User: How does an antibody grip a surface where acidic side chains surround a small hydrophobic patch, beside a loop with exposed backbone? My target is a SufBD protein from Eubacteriales.

Target: MEISSYIACLTGKDAKAACALTEQIAAESRDSGHWAPHLADFAALLQHKNSLVRNRGIYILAANAKWAGQEEFGILMDEFLRHITDEKPITARQCIQALPEIAAAQPGLVPRIRKMLEHADLTGYRDSMRPLLLKDIAAVLEQLP

Starting Fv: VH: QVQLQESGPGLVKPSETLSLTCTVSGFSITRSFVHWVRQAPGKGLEWLGVILGTGRTKYNTPFTSRLTISVDTSKNQFSLKLSSVTAADTAVYYCARRSKGAIAHWGQGTLVTVSS VL: EIVLTQSPDFQSVTPKEKVTITCRASQSVRNFLHWYQQKPDQSPKLLIKHASTLESGIPSRFSGSGSGTDFTLTINSLEAEDAATYYCQQNDYAPVTFGQGTKLEIK

Predicted complex (target, then binder):
């Protein structure tokens, strides 16, 4: 199956199939770099208008951080880190919560991750969500070396 | 079929800007890494930088002040500009595409000579 | 910056012989080490990716081994068409770096 078919499923109307595929790819990525050649395709999901599609990209990229060289992954992280303050607070939380796995796999990115977390502007979120994002950021900063 | 082709002037005067275009086909531009690599006559390969087709770049340290790599997706083109050239910049310039984690598809290269 | 040092710089070889070329990295690049062949007036051609994976369309007489800092390209039963310059290249760290090259000539 071509990578384009997987991307079509991840961006498609069947949310249950897309979620199942996301979980399958992430699970396979635990022990294999099979998906790492396609990280630029998965990173394109981060620009999608639908936040569920962005969530799938975040999850898959984090699961594959250990299989990528720092040269390639550093470039992909320019887009990824913008989602620390994603317009949808659930997506922002998922992005923040994914950062410890990325930091463990990519130690050279820790200074950039720390700086982005420390300077995150949360004023655009509702009062009910802002404390949750602050809690997530604090928890991740404690986990960074 | 993946294809990359470099084009641009073969002769550039010292202190001017070297400007090259890489015309591409057969792959998704916005999802691809394209590298620029050069080779001085009789010398080895020197990495200049990389661009992801969305516009994100990384440059080799000696070139950060002189090098701009860009993309125009409407024209299927990547571009390289190297300012303030000297004779040391005389080389064959390649554009090349990453595939499956390695730089796999190379253009034919274009020789640029920097001379008065 | 990761320095890749190849050995030998030059080798004159007889067809059908086994040839080995080494590449040493100044620090670990894990398996993010690739091998290229370049013939005169031609573009580099990818042979081996990720230390040991043969690129599609490359003859099986080419193989790669190693990890970390020490890598080897092997050509079993050299063919005349294998006369070329060979480069290792790493992309675990930016900047991407190449070895200085190993030129193989046929006796």
């Amino acid at each position: 199956m071509e990578i384009s078919s997987y991307i079509a499923c991840l961006t498609g109307k069947d949310a249950k199939a897309a979620c199942a595929l996301t979980e399958q790819i992430a699970a396979e990525s635990r022990d294999s770099g099979h998906w790492a050649p396609h990280l630029a395709d998965f990173a394109a999901l981060l620009q999608h208008k639908n936040s569920l599609v962005r969530n799938r990209g975040i999850y898959i990229l984090a699961a594959n951080a250990k299989w990528a060289g720092q040269e390639e992954f550093g470039i992909l992280m320019d887009e990824f880190l913008r989602h620390i303050t994603d317009e949808k607070p659930i997506t922002a939380r998922q992005c923040i919560q994914a950062l410890p796995e990325i930091a463990a796999a990519q130690p050279g990115l820790v200074p950039r991750i720390r700086k982005m977390l420390e300077h995150a502007d949360l004023t655009g979120y509702r009062d009910s969500m802002r404390p949750l994002l602050l809690k997530d950021i604090a928890a991740v900063l404690e986990q960074l070396p | 079929q993946v294809q990359l082709q470099e084009s641009g002037p073969g002769l550039v005067k010292p202190s001017e800007t070297l400007s090259l275009t890489c015309t591409v086909s057969g792959f998704s531009i916005t999802r691809s890494f394209v590298h620029w690599v050069r080779q001085a006559p009789g010398k080895g390969l020197e990495w200049l930088g990389v661009i992801l087709g969305t516009g994100r770049t990384k440059y080799n340290t000696p070139f950060t002040s002189r090098l701009t790599i860009s993309v125009d997706t409407s024209k299927n083109q990547f571009s390289l500009k190297l300012s303030s050239v000297t004779a040391a910049d005389t080389a064959v310039y390649y554009c090349a595409r990453r595939s499956k984690g390695a730089i796999a598809h190379w253009g034919q290269g274009t020789l640029v000579t920097v001379s008065s | 910056e990761i320095v890749l040092t190849q050995s030998p710089d030059f080798q004159s070889v007889t067809p059908k012989e086994k040839v080995t070329i080494t590449c040493r990295a100044s620090q670990s690049v894990r398996n993010f080490l690739h091998w290229y062949q370049q013939k005169p007036d031609q573009s580099p051609k990818l042979l081996i990716k990720h230390a040991s994976t043969l690129e599609s369309g490359i003859p099986s007489r080419f193989s790669g081994s190693g990890s970390g800092t020490d890598f080897t390209l092997t050509i079993n039963s050299l063919e005349a068409e294998d006369a070329a310059t060979y480069y290792c290249q790493q992309n675990d760290y930016a900047p991407v770096t190449f070895g200085q090259g190993t030129k193989l000539e046929i006796k």

Expert: It has to cover the patch while giving partners to the polar groups it takes out of water. Here VH F33 lies against target A40, E72, I75 and L76, while VL meets the loop at A68 and G69. Every structure and binding outcome here is computed, and none is measured. Numbering is sequential along each chain; binder residues carry VH or VL, and the rest are the target's.

User: VL F32 rests on A68 and G69, and VL N91 grazes G69 and E71. With VL F32W and VL N91D, which way does binding move?

Expert: Sharply downward, by prediction. No reliable pose emerges, so the cause is uncertain. The larger ring may crowd the loop, or aspartate may repel E71.

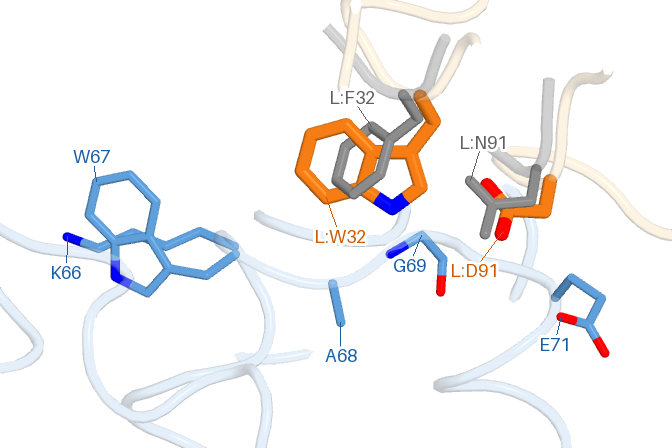
VL F32W and VL N91D near K66 to G69 and E71, with old side chains gray, new ones orange and target residues blue. Dashes in these pictures mark polar contacts in a single prediction; the description keeps to bonds found in a majority of the models.

User: VH R56 touches D78 and sits near the like-charged R82, while VL R30 hydrogen-bonds to the A68 backbone. Do VH R56M and VL R30L improve, impair or maintain binding?

Expert: They are predicted to impair it greatly. The complex has no trustworthy geometry, but leucine's side chain cannot make that hydrogen bond, which may contribute.

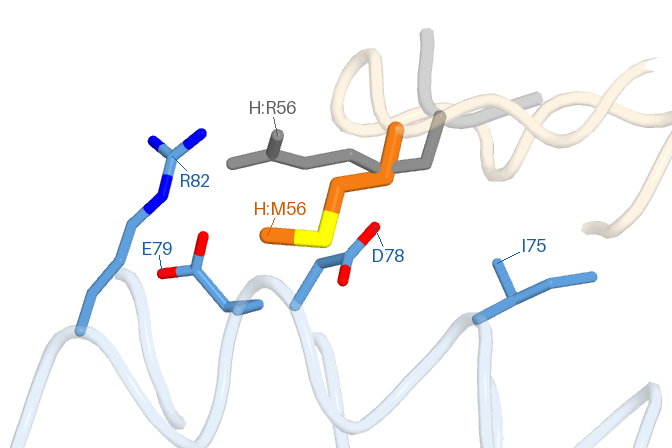
VH R56M beside I75, D78, E79 and R82.

User: VL Y93 brushes Q70 and E71, and VL N91 is similarly peripheral. Do VL N91Y and VL Y93F make a stronger or weaker binder?

Expert: Far weaker, as modelled. Without a dependable pose, contacts cannot explain it, though a ring may be too bulky at VL 91.

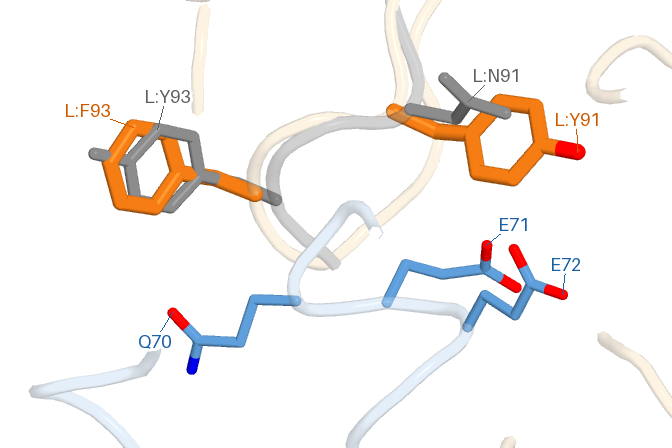
VL N91Y and VL Y93F laid onto the earlier design's pose, near Q70, E71 and E72.

User: Back at the pair facing A68, G69 and E71, where do VL F32N and VL N91H send binding?

Expert: Steeply down in the prediction, again with no settled placement. Asparagine may cover the loop less well than a flat ring, but the replacements cannot be separated.

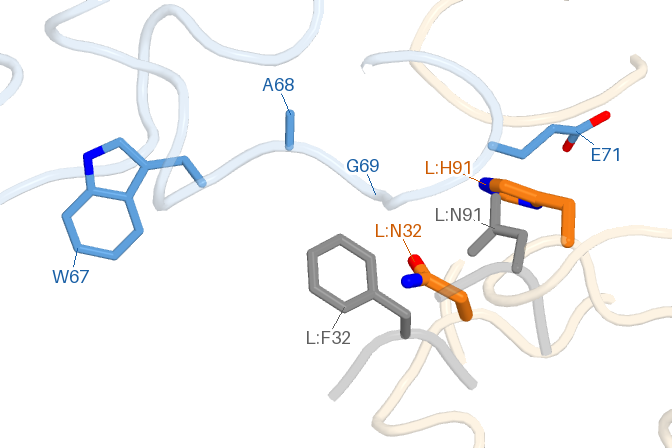
VL F32N and VL N91H with W67, A68, G69 and E71.

User: VH R98 forms a salt bridge with E71 and leans on E72. What is your estimate for VH R98Y, with VL F32Q at the ring covering the loop?

Expert: Predicted binding is impaired. The tyrosine touches E72 and hydrogen-bonds to the G69 backbone, while the glutamine only skims the loop. The pose shifts: VH gains contacts with E71 and E72, but VL loses its hydrogen bonds to A68 and Q70. That looser hold may outweigh the gains.

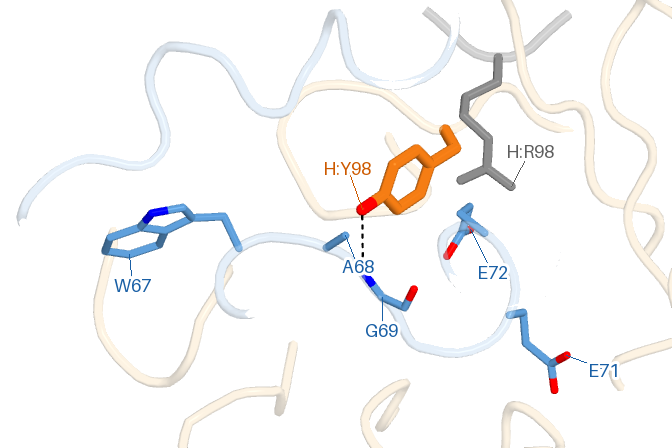
VH R98Y among W67, A68, G69, E71 and E72.

User: VH R31 pairs with the charge of D41. Is the binder stronger or weaker with VH R31H, plus VL F32M over A68 and G69?

Expert: Much weaker is the expectation. No credible pose is available, but a mostly neutral histidine would replace a salt bridge poorly, and the ring on the loop is gone too.

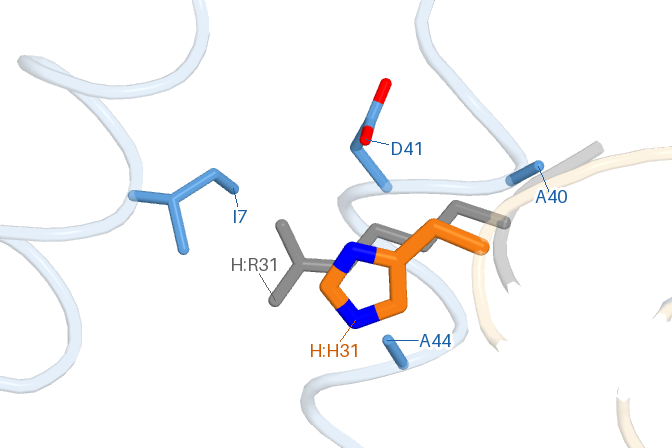
VH R31H near I7, A40, D41 and A44.

User: VH K100 lies against P37, and VL R30 holds the A68 backbone. Suppose the working design acquires VH K100L and VL R30D: which way does binding go?

Expert: Far downward, as computed. Leucine keeps the P37 contact, but aspartate finds no lasting partner, and new contacts elsewhere with A44 and Q70 do not compensate. A carboxylate cannot donate to a backbone carbonyl and probably suits this acidic surface badly.

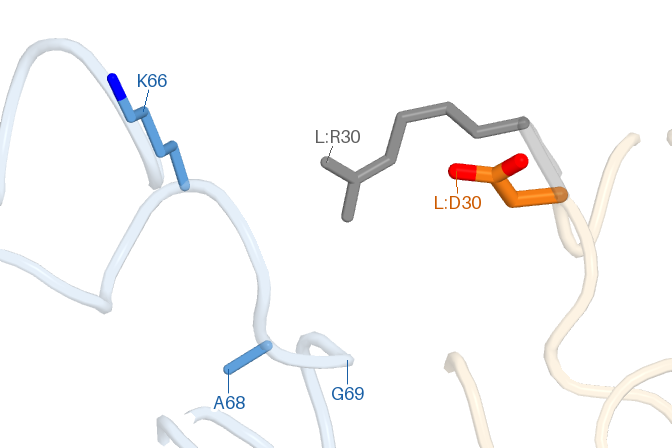
VL R30D beside K66, A68 and G69.

User: How do you judge VH R98K and VL R30N, at the arginines that engage E71 and the A68 backbone, respectively?

Expert: They are expected to impair binding, so the starting Fv remains the working design. Lysine bridges both E71 and E72, but asparagine makes no steady contact. It may simply be too short to reach the loop.

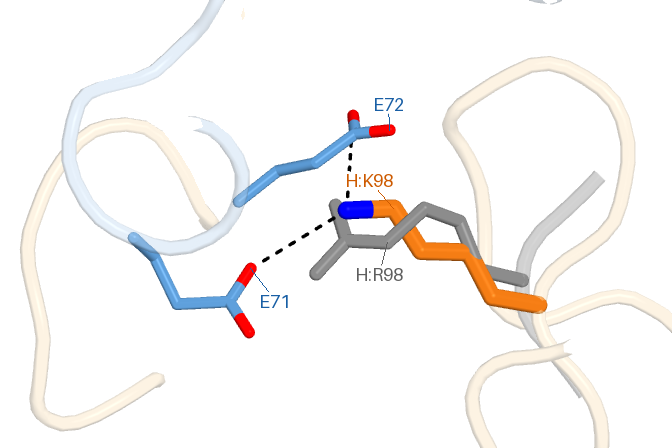
VH R98K with E71 and E72.

User: VL A94 touches E71, and VH K100 still meets P37. Stronger or weaker with VH K100D and VL A94V?

Expert: Stronger, by prediction, and both enter the working design. Valine fits against Q70 and E71 and makes a backbone hydrogen bond to Q70, while aspartate hardly reaches P37. VL N91 gains a hydrogen bond to E71, and VL F32 reaches W67. The branched side chain may seat VL more snugly, though either replacement could contribute.

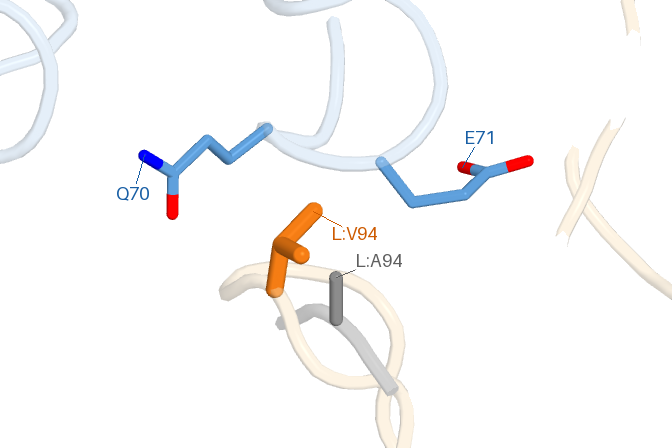
VL A94V against Q70 and E71.

User: VH T54 has no stable contact. VH K58 now touches I75, bridges to D78 and lies near R112. Where does binding go with VH T54S, VH K58T and VL V94A, which trims the valine on Q70 and E71?

Expert: Downward in the model, so none is kept. Serine grazes Q47, and threonine keeps I75 but loses the salt bridge. Alanine gives up Q70, and the bond from VL N91 to E71 disappears. This mirrors the previous step, supporting a role for valine without isolating it.

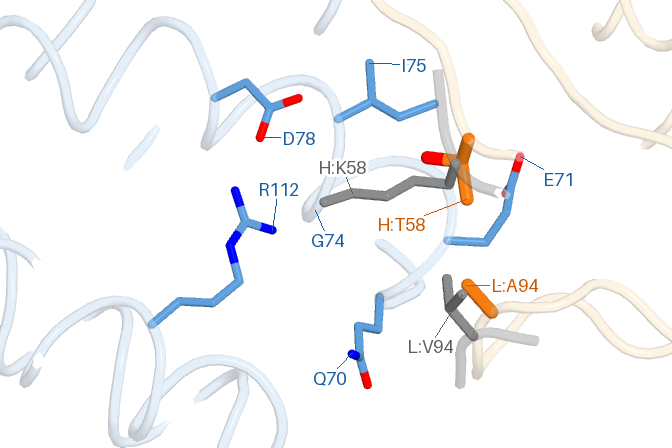
VH K58T and VL V94A with Q70, E71, I75, D78 and R112.

User: VH T57 skims I75, while VL N91 hydrogen-bonds to E71 and, backbone to backbone, to Q70. Do VH T57V and VL N91L help, hurt or change nothing?

Expert: They hurt predicted binding. The new valine has no steady contact, and leucine touches E71 without either hydrogen bond. VL V94 also loses its bond to Q70, suggesting that asparagine supports a small polar network.

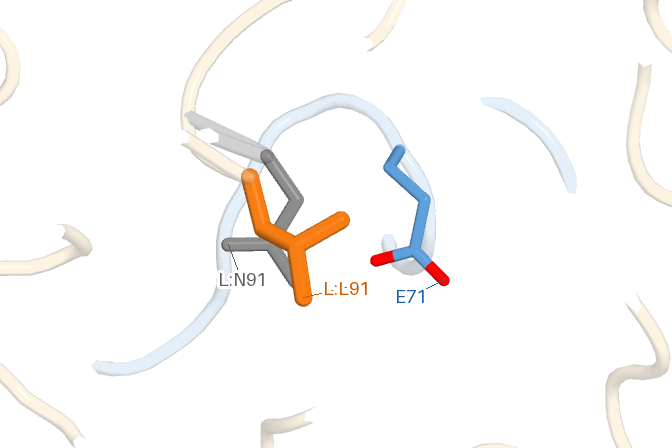
VL N91L next to E71.

User: VH R56 and VH K58 both touch I75 and bridge to E79 and D78, respectively, but sit near R82 and R112. VL D92 shares a backbone hydrogen bond with Q70. Do VH R56T, VH K58D and VL D92N give a stronger or weaker binder?

Expert: Stronger, as computed, and all three carry forward. Both VH positions still touch I75, and the Q70 bond survives. The salt bridges go, but so do the close approaches between positive charges. Relieving that repulsion may be worth more, and removing an acid from VL could also help.

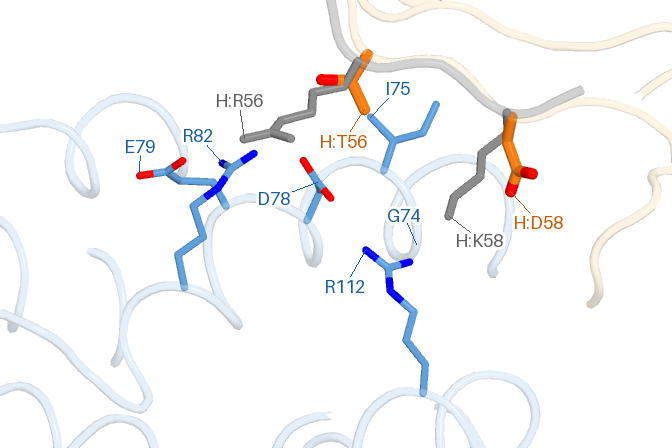
VH R56T and VH K58D near I75, D78, E79, R82 and R112.

User: VH R31 touches A40 and bridges to D41, and VH R98 now bridges to E71 and E72. Which direction does binding take with VH R31K and VH R98P?

Expert: Upward, by prediction, and the working design takes both. Lysine keeps the D41 bridge, while proline scarcely meets E72. VH V50 moves from I75 to E71 and VL Y93 reaches P107, while the bonds from VL R30 to A68 and VL N92 to Q70 are lost. These contacts do not readily explain the gain; proline may stiffen its loop in a useful shape.

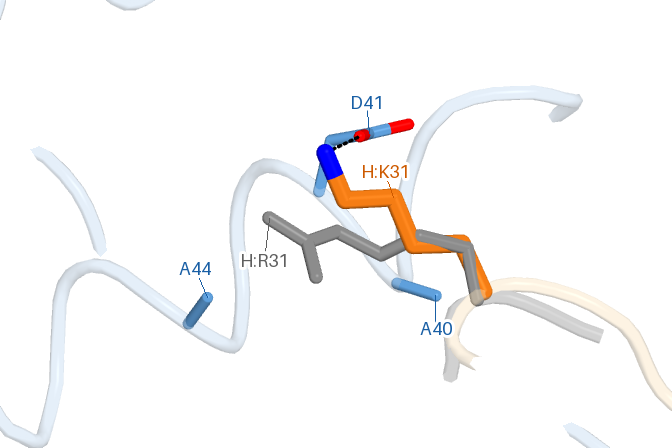
VH R31K beside A40, D41 and A44.

User: VH K31 pairs with D41, and VH D100 just brushes P37. Do VH K31R and VH D100N improve, impair or maintain binding?

Expert: They roughly maintain predicted binding, and the working design stays as it is. Arginine keeps the bridge and adds A40, and asparagine settles against P37. Either positive residue seems to serve at VH 31.

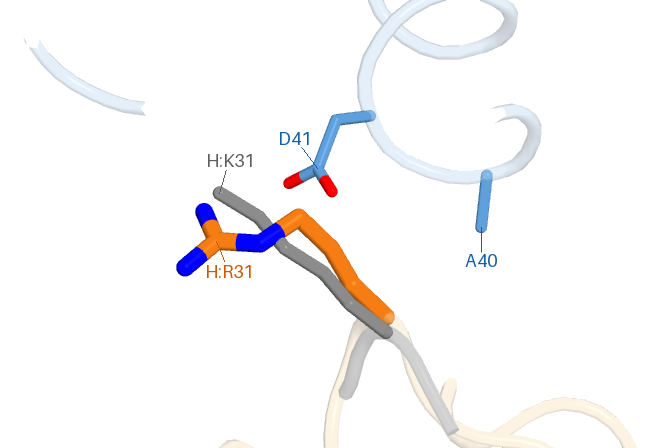
VH K31R with A40 and D41.

User: Which design comes out best overall?

Expert: It carries VH R31K, VH R56T, VH K58D, VH R98P, VH K100D, VL D92N and VL A94V. It is predicted to bind far better than the start, with a confidently modelled interface.

Final Fv: VH: QVQLQESGPGLVKPSETLSLTCTVSGFSITKSFVHWVRQAPGKGLEWLGVILGTGTTDYNTPFTSRLTISVDTSKNQFSLKLSSVTAADTAVYYCARPSDGAIAHWGQGTLVTVSS VL: EIVLTQSPDFQSVTPKEKVTITCRASQSVRNFLHWYQQKPDQSPKLLIKHASTLESGIPSRFSGSGSGTDFTLTINSLEAEDAATYYCQQNNYVPVTFGQGTKLEIK

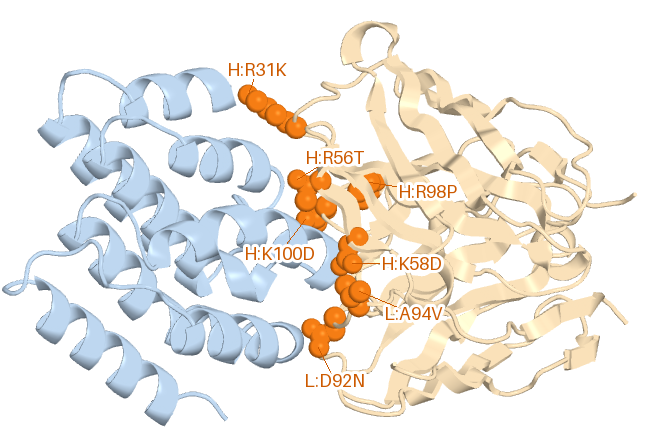
The whole final complex, with the target pale blue, the binder pale orange and side chains that differ from the start as orange spheres.

User: So what does this target want from a binder?

Expert: The predictions favor covering I75 with nonpolar surface, including VH F33 and VH L52, and placing a positive charge at VH 31 opposite D41. Around Q70 and E71, they favor hydrogen bonding from VL N91 and compact packing from VL V94 and VL V96. They keep VL F32 over W67 to G69, VL Y93 on P107 and G108, and a long donor in VL R30, which ends up bonded to the K66 and A105 backbones.

They disfavor every tested variant that replaces VL R30, VL F32 or VL N91, although none of those replacements comes alone. They also suggest avoiding positive side chains near R82 and R112. Acidic as this site is, the best design gives up salt bridges at VH 56, VH 58 and VH 98, so a charge pair is best judged together with its neighbours.